Q: What does the starting minibinder hold on to?

The target, a DUF4326 domain-containing protein from Pseudomonadota: MFRGHHKGALVPERVQLSRAKGWRMPENTVKVDRTTKWVNPFVPGKPVPVGPMKGQMVTDKRHAYMLYRSFAPLNPGLMAAARAELAGKNLACWCSKDDPYEDACHAAVLLELANAE

The 75-residue starting binder: ESEVERLLKKLLRALAEAGLSEKAKERGMDWRVEMVEFAIEEGDDKEAREDLKILVNAVKENVGFDFEAALKAEQ

In silico complex, binder last:
Amino acid sequence: MFRGHHKGALVPERVQLSRAKGWRMPENTVKVDRTTKWVNPFVPGKPVPVGPMKGQMVTDKRHAYMLYRSFAPLNPGLMAAARAELAGKNLACWCSKDDPYEDACHAAVLLELANAE
Amino acid sequence: ESEVERLLKKLLRALAEAGLSEKAKERGMDWRVEMVEFAIEEGDDKEAREDLKILVNAVKENVGFDFEAALKAEQ
């Protein structure tokens, strides 16, 4: 089974931004950090501002991630923008790539939503 | 009516008058507006101001509408 060898070409992936001199954004990559419209609205330690859990407290990074994952599909404008602008593209953010997917990285949510079926 | 609430209403009206409401929605500004509205409803003026600043900057960068310039033009 050879799917794993070329997964990046078929499934766009997260890229970690760097401030290192000489670092350049890879081709076919869009920045989705907090300076862009793609910022995650759910912040640990603050109340949930939008969506069906509005008013509850965001307890930690994993909770923020799960809230974003459930919220984003409920917003037609965000879904349309993600599909139009992010489909087929790598997404760059500042979060570490060590083990970021489950706890704090909304970019993983955007990858999934923009490229879904 | 708080200053943030007044400014948010002005922003939305200005976008509509400029014919940019659909572009803003396509570029994902609608839920950012909801964030500001929520902070206003909670009475969290500090959060509302921060969220409005983010919204204004995102609109300028991603929709091409300079709200600060539009406010200045009204004076």
């Amino acid at each position: 089974m050879f799917r794993g060898h070329h997964k990046g070409a078929l499934v766009p992936e997260r890229v970690q931004l760097s401030r290192a001199k000489g670092w350049r954004m890879p081709e076919n990559t869009v920045k989705v950090d907090r300076t862009t419209k793609w910022v995650n609205p759910f912040v640990p330690g603050k109340p949930v501002p939008v969506g069906p859990m509005k008013g509850q407290m965001v307890t930690d990074k994993r909770h923020a991630y799960m809230l974003y994952r459930s919220f984003a599909p409920l917003n037609p404008g965000l879904m349309a923008a993600a599909r139009a602008e992010l489909a087929g593209k790598n997404l760059a953010c500042w979060c570490s790539k060590d083990d970021p997917y489950e706890d704090a990285c909304h970019a993983a949510v955007l990858l999934e939503l923009a490229n879904a079926e | 009516e708080s200053e943030v609430e007044r400014l948010l209403k002005k922003l939305l009206r200005a976008l509509a008058e400029a014919g940019l409401s659909e572009k803003a929605k396509e570029r994902g500004m609608d839920w950012r507006v909801e964030m500001v509205e929520f902070a206003i409803e909670e009475g969290d003026d500090k959060e509302a101001r921060e969220d409005l600043k983010i919204l204004v900057n995102a609109v300028k960068e991603n929709v091409g509408f300079d709200f600060e310039a539009a406010l200045k033009a009204e004076q």

A: Binder helix 3 supplies most contacts. Trp31 rests against target Pro41 and Phe71, Met35 against target Pro41, and Phe38 against target Pro47, Val48, Pro49 and Lys54. Binder Arg32 hydrogen-bonds to the backbone of target Lys37, and Glu47 in helix 4 forms a salt bridge with target Lys46. All structures and changes in binding here are computed, not measured. Each mutant is built on and compared with the reference, the best design so far.

Q: What does E47M do?

A: It is predicted to stabilize the complex and becomes the reference. Methionine trades the salt bridge for packing against target Lys46, while binder Asp44 pairs with that lysine and binder Glu50 with target Arg34. These new pairs may outweigh the lost one.

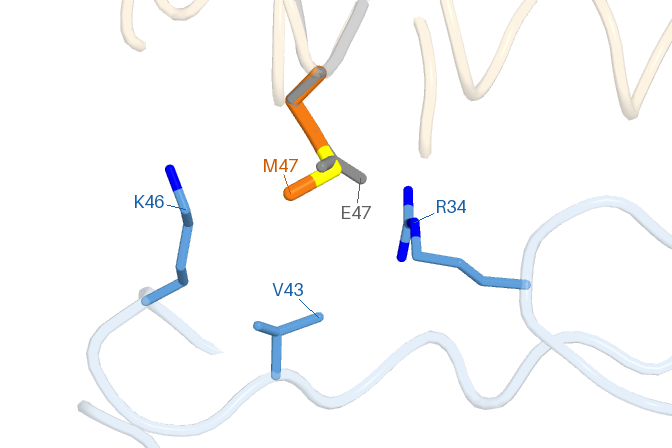
E47M beside target Arg34, Val43 and Lys46, with the old side chain gray, the new one orange and target residues blue. These views use one predicted model apiece and draw its polar contacts as dashes; a bond that most other predictions lack is treated as absent in the text.

Q: And E61A, in helix 4?

A: Strong destabilization is predicted. Binder Glu61 pairs with target Lys37, though it also lies near the like-charged target Glu85. Losing the pair may matter, but the mutant cannot be placed reliably.

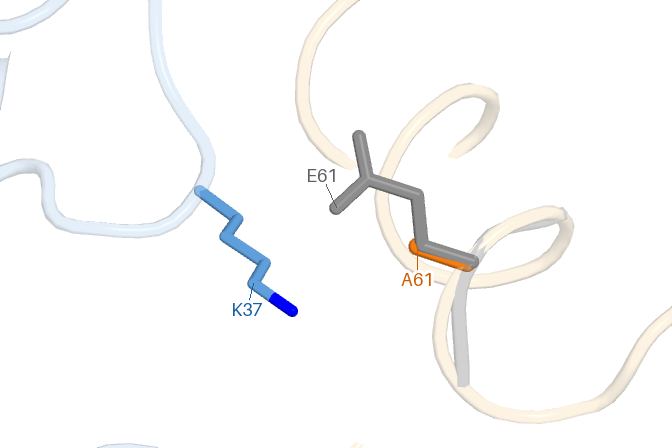
E61A overlaid on the reference pose, near target Lys37.

Q: How does M35T fare, in helix 3?

A: It is predicted to stabilize the complex greatly and is kept. The smaller threonine touches target Pro49 instead of Pro41. Binder Trp31 gains target Phe42, binder Asp30 hydrogen-bonds to target Asn75, and the backbone of binder Arg27 bonds to target Lys37. Less bulk perhaps lets the helix settle better, despite the loss of salt bridges from binder Glu34 and Glu61.

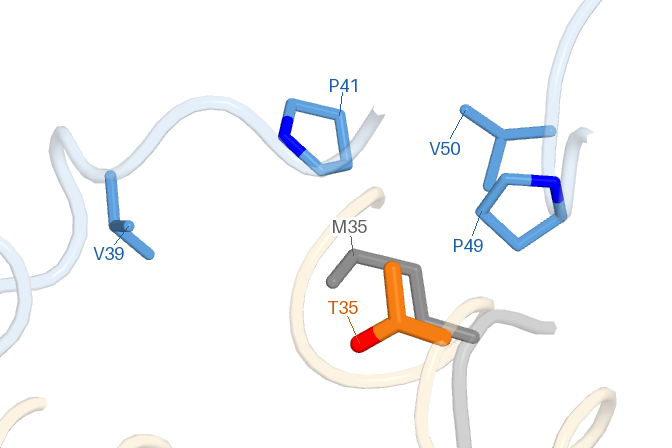
M35T with target Val39, Pro41, Pro49 and Val50.

Q: What about E42A, further along that helix?

A: The prediction is a much less stable complex, with no dependable placement. Binder Glu42 only grazes target Pro47, so its contacts do not explain this.

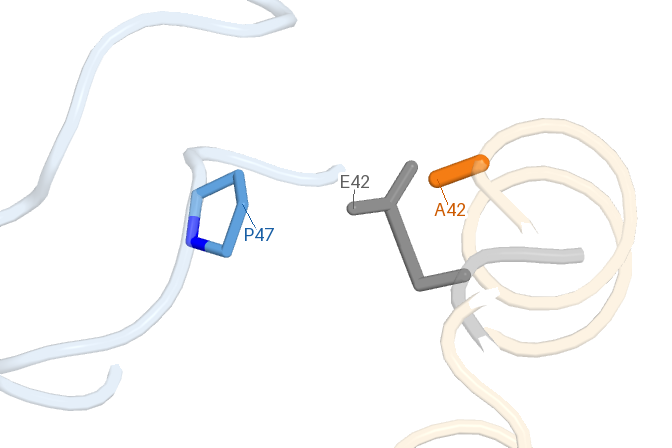
E42A beside target Pro47.

Q: What happens with F38H?

A: It is predicted to destabilize the complex sharply, leaving the binding mode uncertain. Binder Phe38 covers target Pro47, Val48, Pro49 and Lys54, a largely nonpolar surface that probably suits the smaller, more polar histidine poorly.

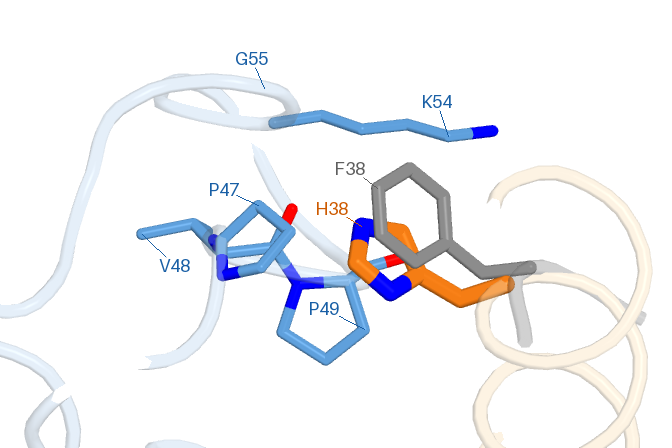
F38H on the reference pose, with target Pro47, Val48, Pro49 and Lys54.

Q: And R27I, in helix 2?

A: A large loss of stability is predicted, and no clear pose emerges. Binder Arg27 bonds to target Lys37 through its backbone, which isoleucine also has, so that contact leaves the result unexplained.

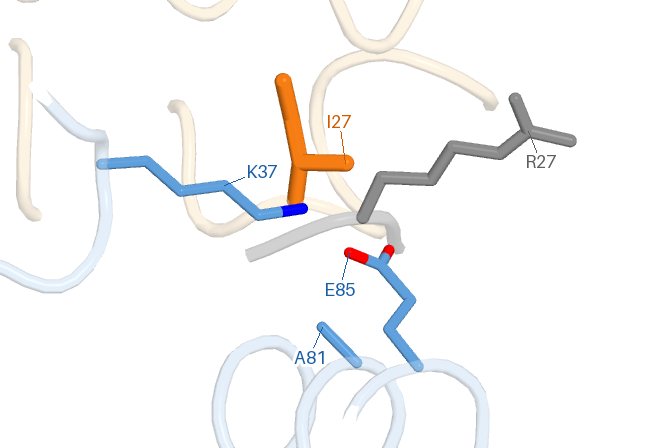
R27I on the reference pose, with target Lys37, Ala81 and Glu85.

Q: What comes of W31M, in helix 3?

A: This substitution is predicted to be strongly destabilizing. In the reference, the tryptophan nestles among target Pro41, Phe42, Val50, Tyr68, Phe71, Ala72, Asn75 and Leu78. Methionine keeps only Pro41 and Phe71, and binder Asp30 and Thr35 lose their contacts too. A thin, flexible chain apparently cannot replace the broad ring.

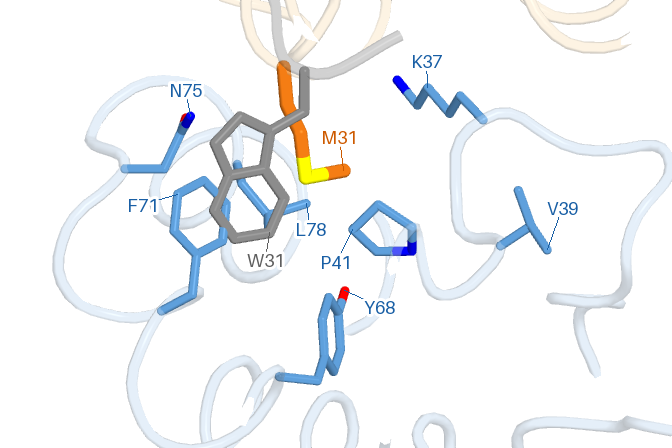
W31M among target Pro41, Tyr68, Phe71, Asn75 and Leu78.

Q: How about I54M, in helix 4?

A: The modelled complex is far less stable, and its arrangement doubtful. Binder Ile54 only brushes the target loop from Arg34 to Val39. Its branched shape may matter, but such light contacts give no firm explanation.

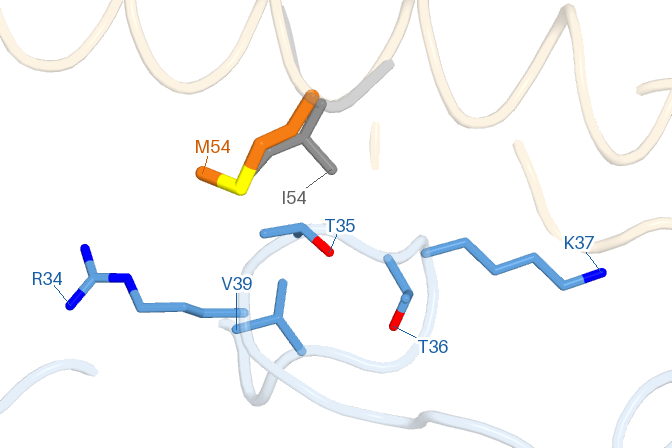
I54M on the reference pose, beside target Arg34, Thr35, Thr36, Lys37 and Val39.

Q: What does D30L+F38W do to helix 3's fit?

A: The pair is predicted to destabilize the complex greatly, with no trustworthy pose. Leucine cannot make Asp30's hydrogen bond to target Asn75, and tryptophan may be too bulky for the target patch around Pro49. Either could be responsible.

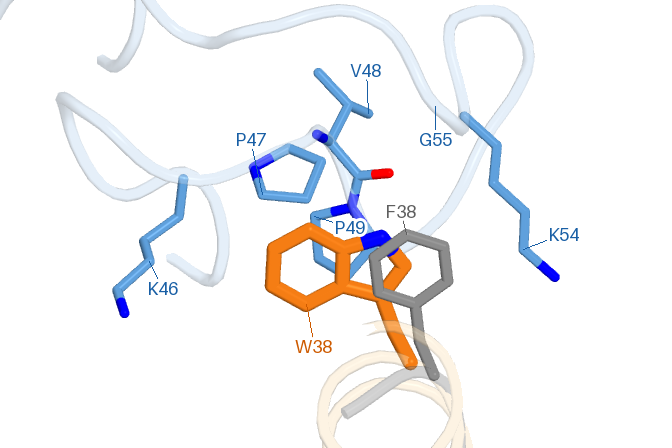
F38W from D30L+F38W on the reference pose, with target Lys46, Pro47, Pro49 and Lys54.

Q: And M47E+A58N, both in helix 4?

A: Together they are predicted to stabilize the complex, and both carry forward. The restored Glu47 pairs with target Lys46 again. Where Ala58 hardly reaches target Lys37, Asn58 hydrogen-bonds to the backbone of target Thr35 and Lys37 and lies against Thr36.

Elsewhere, binder Glu41 gains a salt bridge to target Lys54, binder Met29 meets target Lys37, binder Arg32 shifts from target Lys37 to the backbone of Arg34, and binder Asp30 loses its hydrogen bond. Asparagine's amide suits exposed loop backbone, but neither substitution can be credited alone.

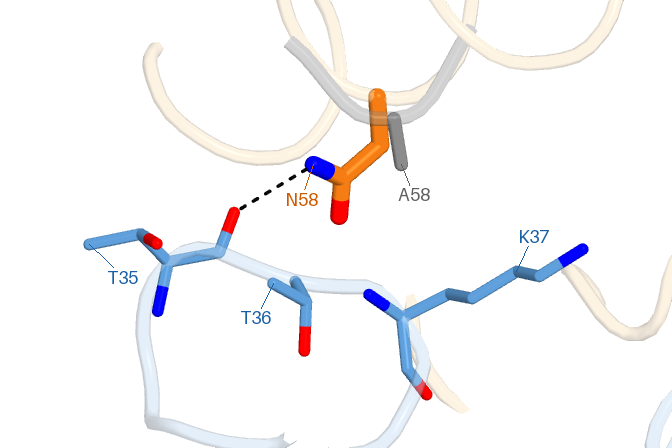
A58N from M47E+A58N, with target Thr35, Thr36 and Lys37.

Q: What about R27M?

A: It is predicted to destabilize the complex severely, and the docking is uncertain. Both nonpolar replacements of binder Arg27 fare poorly, hinting that its charge or polarity matters, though its backbone bond does not show why.

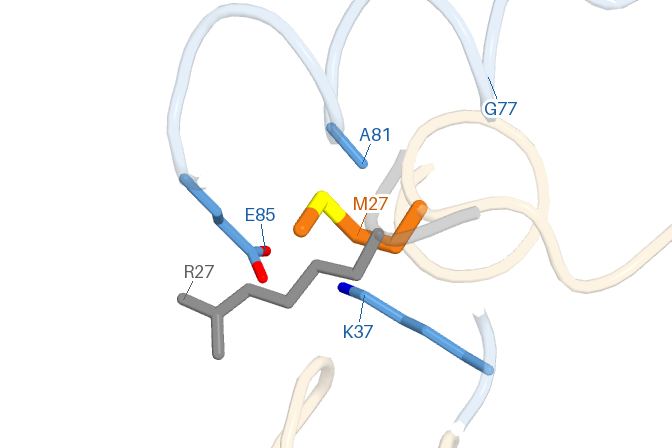
R27M with target Lys37, Gly77, Ala81 and Glu85.

Q: How does R32N turn out, in helix 3?

A: The complex is predicted to be more stable, so this mutant becomes the reference. Arginine bonds to the backbone of target Arg34 and Thr36, whereas asparagine bonds to the backbone of target Lys37 and rests against that residue. Binder Asn58 also gains packing there, while binder Met29 loses it. The shorter side chain may fit this loop more snugly.

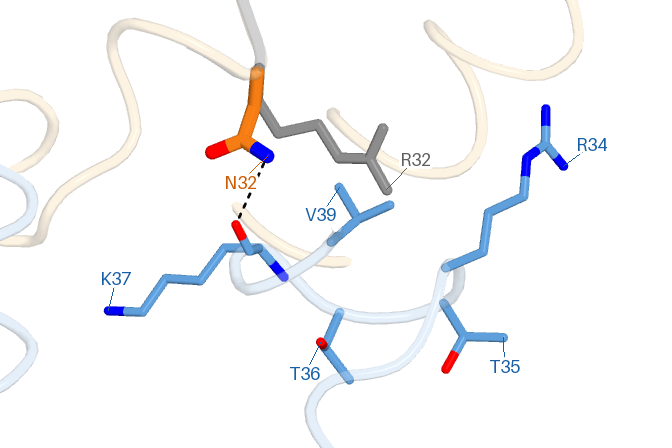
R32N beside target Arg34, Thr35, Thr36, Lys37 and Val39.

Q: And N32E at the same position?

A: Predicted stability falls steeply, with no reliable pose. Unlike arginine and asparagine, glutamate has no side-chain hydrogen-bond donor, which the target backbone around Lys37 may require.

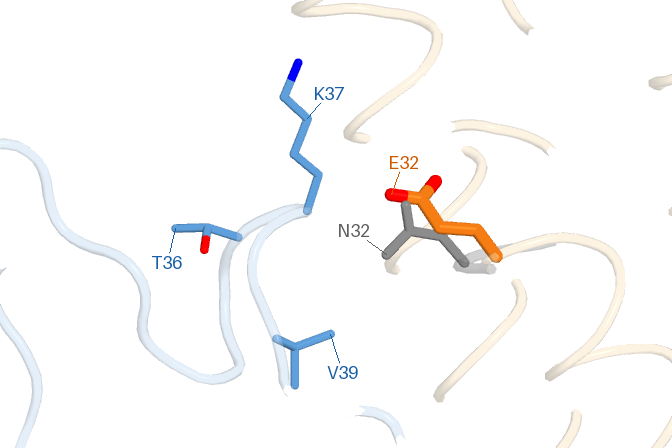
N32E with target Thr36, Lys37 and Val39.

Q: What does N58W do?

A: It is predicted to destabilize the complex heavily, leaving the binder's position unresolved. A bulky tryptophan probably crowds the loop and cannot reproduce asparagine's bonds to the backbone of target Thr35 and Lys37.

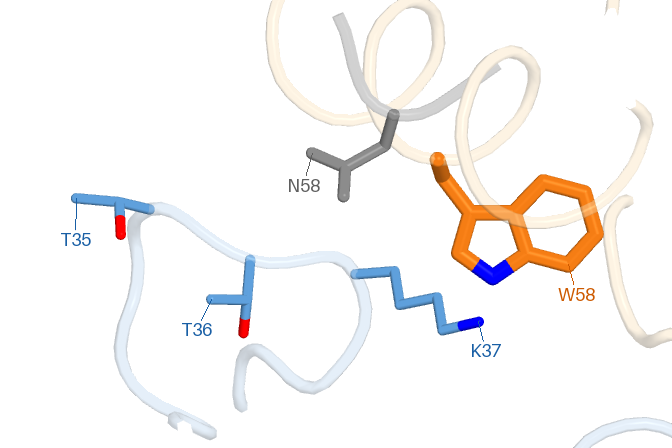
N58W beside target Thr35, Thr36 and Lys37.

Q: What about F38M+N58I?

A: A large destabilization is predicted. Met38 keeps target Pro47, Pro49 and Lys54 but loses Val48. Ile58 still touches target Thr36 and Lys37 but makes no hydrogen bonds to the loop. A new contact between binder Glu34 and target Val50 apparently does not compensate, and the two substitutions' shares cannot be separated.

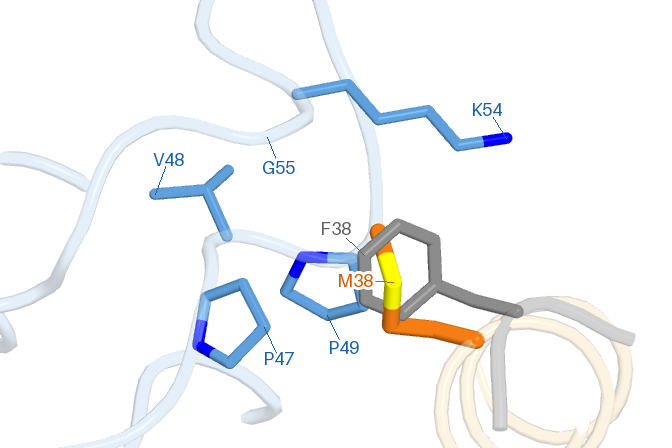
F38M from F38M+N58I, with target Pro47, Val48, Pro49 and Lys54.

Q: And N58R?

A: This is predicted to be highly destabilizing, with no convincing placement. Arginine can donate hydrogen bonds, but it is probably too long to meet the backbone of target Thr35 and Lys37 as asparagine does.

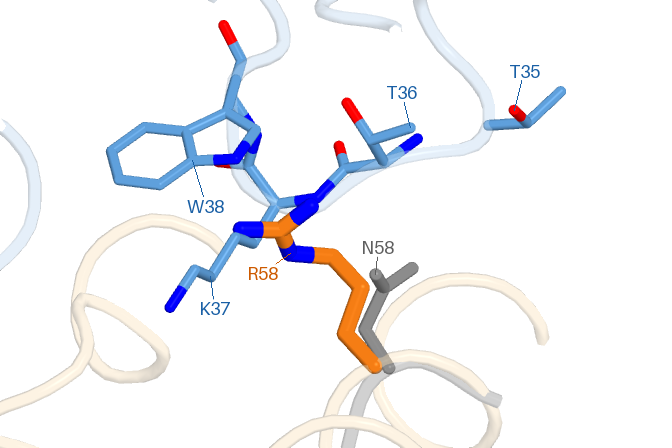
N58R on the reference pose, with target Thr35, Thr36, Lys37 and Trp38.

Q: How does N32E+F38W fare?

A: The complex is predicted to be far less stable, and its geometry is unclear. N32E, which gives up the amide bonding to target Lys37, is very unfavorable alone, so this says little about tryptophan on the target patch around Pro49.

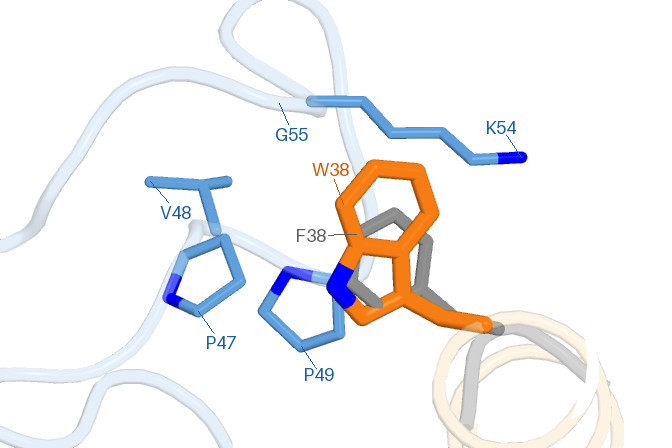
F38W from N32E+F38W on the reference pose, with target Pro47, Val48, Pro49 and Lys54.

Q: Which design is best overall?

A: R32N+M35T+A58N, with binder position 47 back to glutamate. It is predicted to form a far more stable complex than the starting design, and its interface is modelled with confidence.

Its sequence: ESEVERLLKKLLRALAEAGLSEKAKERGMDWNVETVEFAIEEGDDKEAREDLKILVNNVKENVGFDFEAALKAEQ

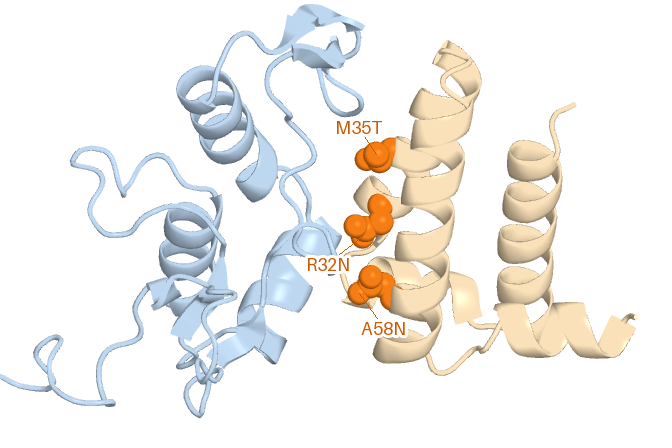
The final complex, with the target pale blue, the binder pale orange and the side chains that differ from the start as orange spheres.

Q: What does this target want from a binder?

A: The predictions favor two aromatic anchors on the binder: Trp31 among target Pro41, Phe42, Tyr68 and Phe71, and Phe38 across target Pro47 to Pro49, with a small threonine between them at 35. They also favor short amides, binder Asn32 and Asn58, bonding to the target backbone at Thr35 and Lys37, supported by binder Arg27, Ile54 and Asn62. Around these, acidic side chains meet positive charges: binder Glu41 pairs with target Lys54, binder Glu47 with target Lys46, and binder Glu47, Glu50 and Asp51 with target Arg34.

They disfavor shrinking either anchor, large residues at binder position 58, glutamate at 32, nonpolar replacements at 27 and methionine at 54. Alanine at 42 or 61 is also unfavorable where tried, so a residue with few contacts is not necessarily free to change.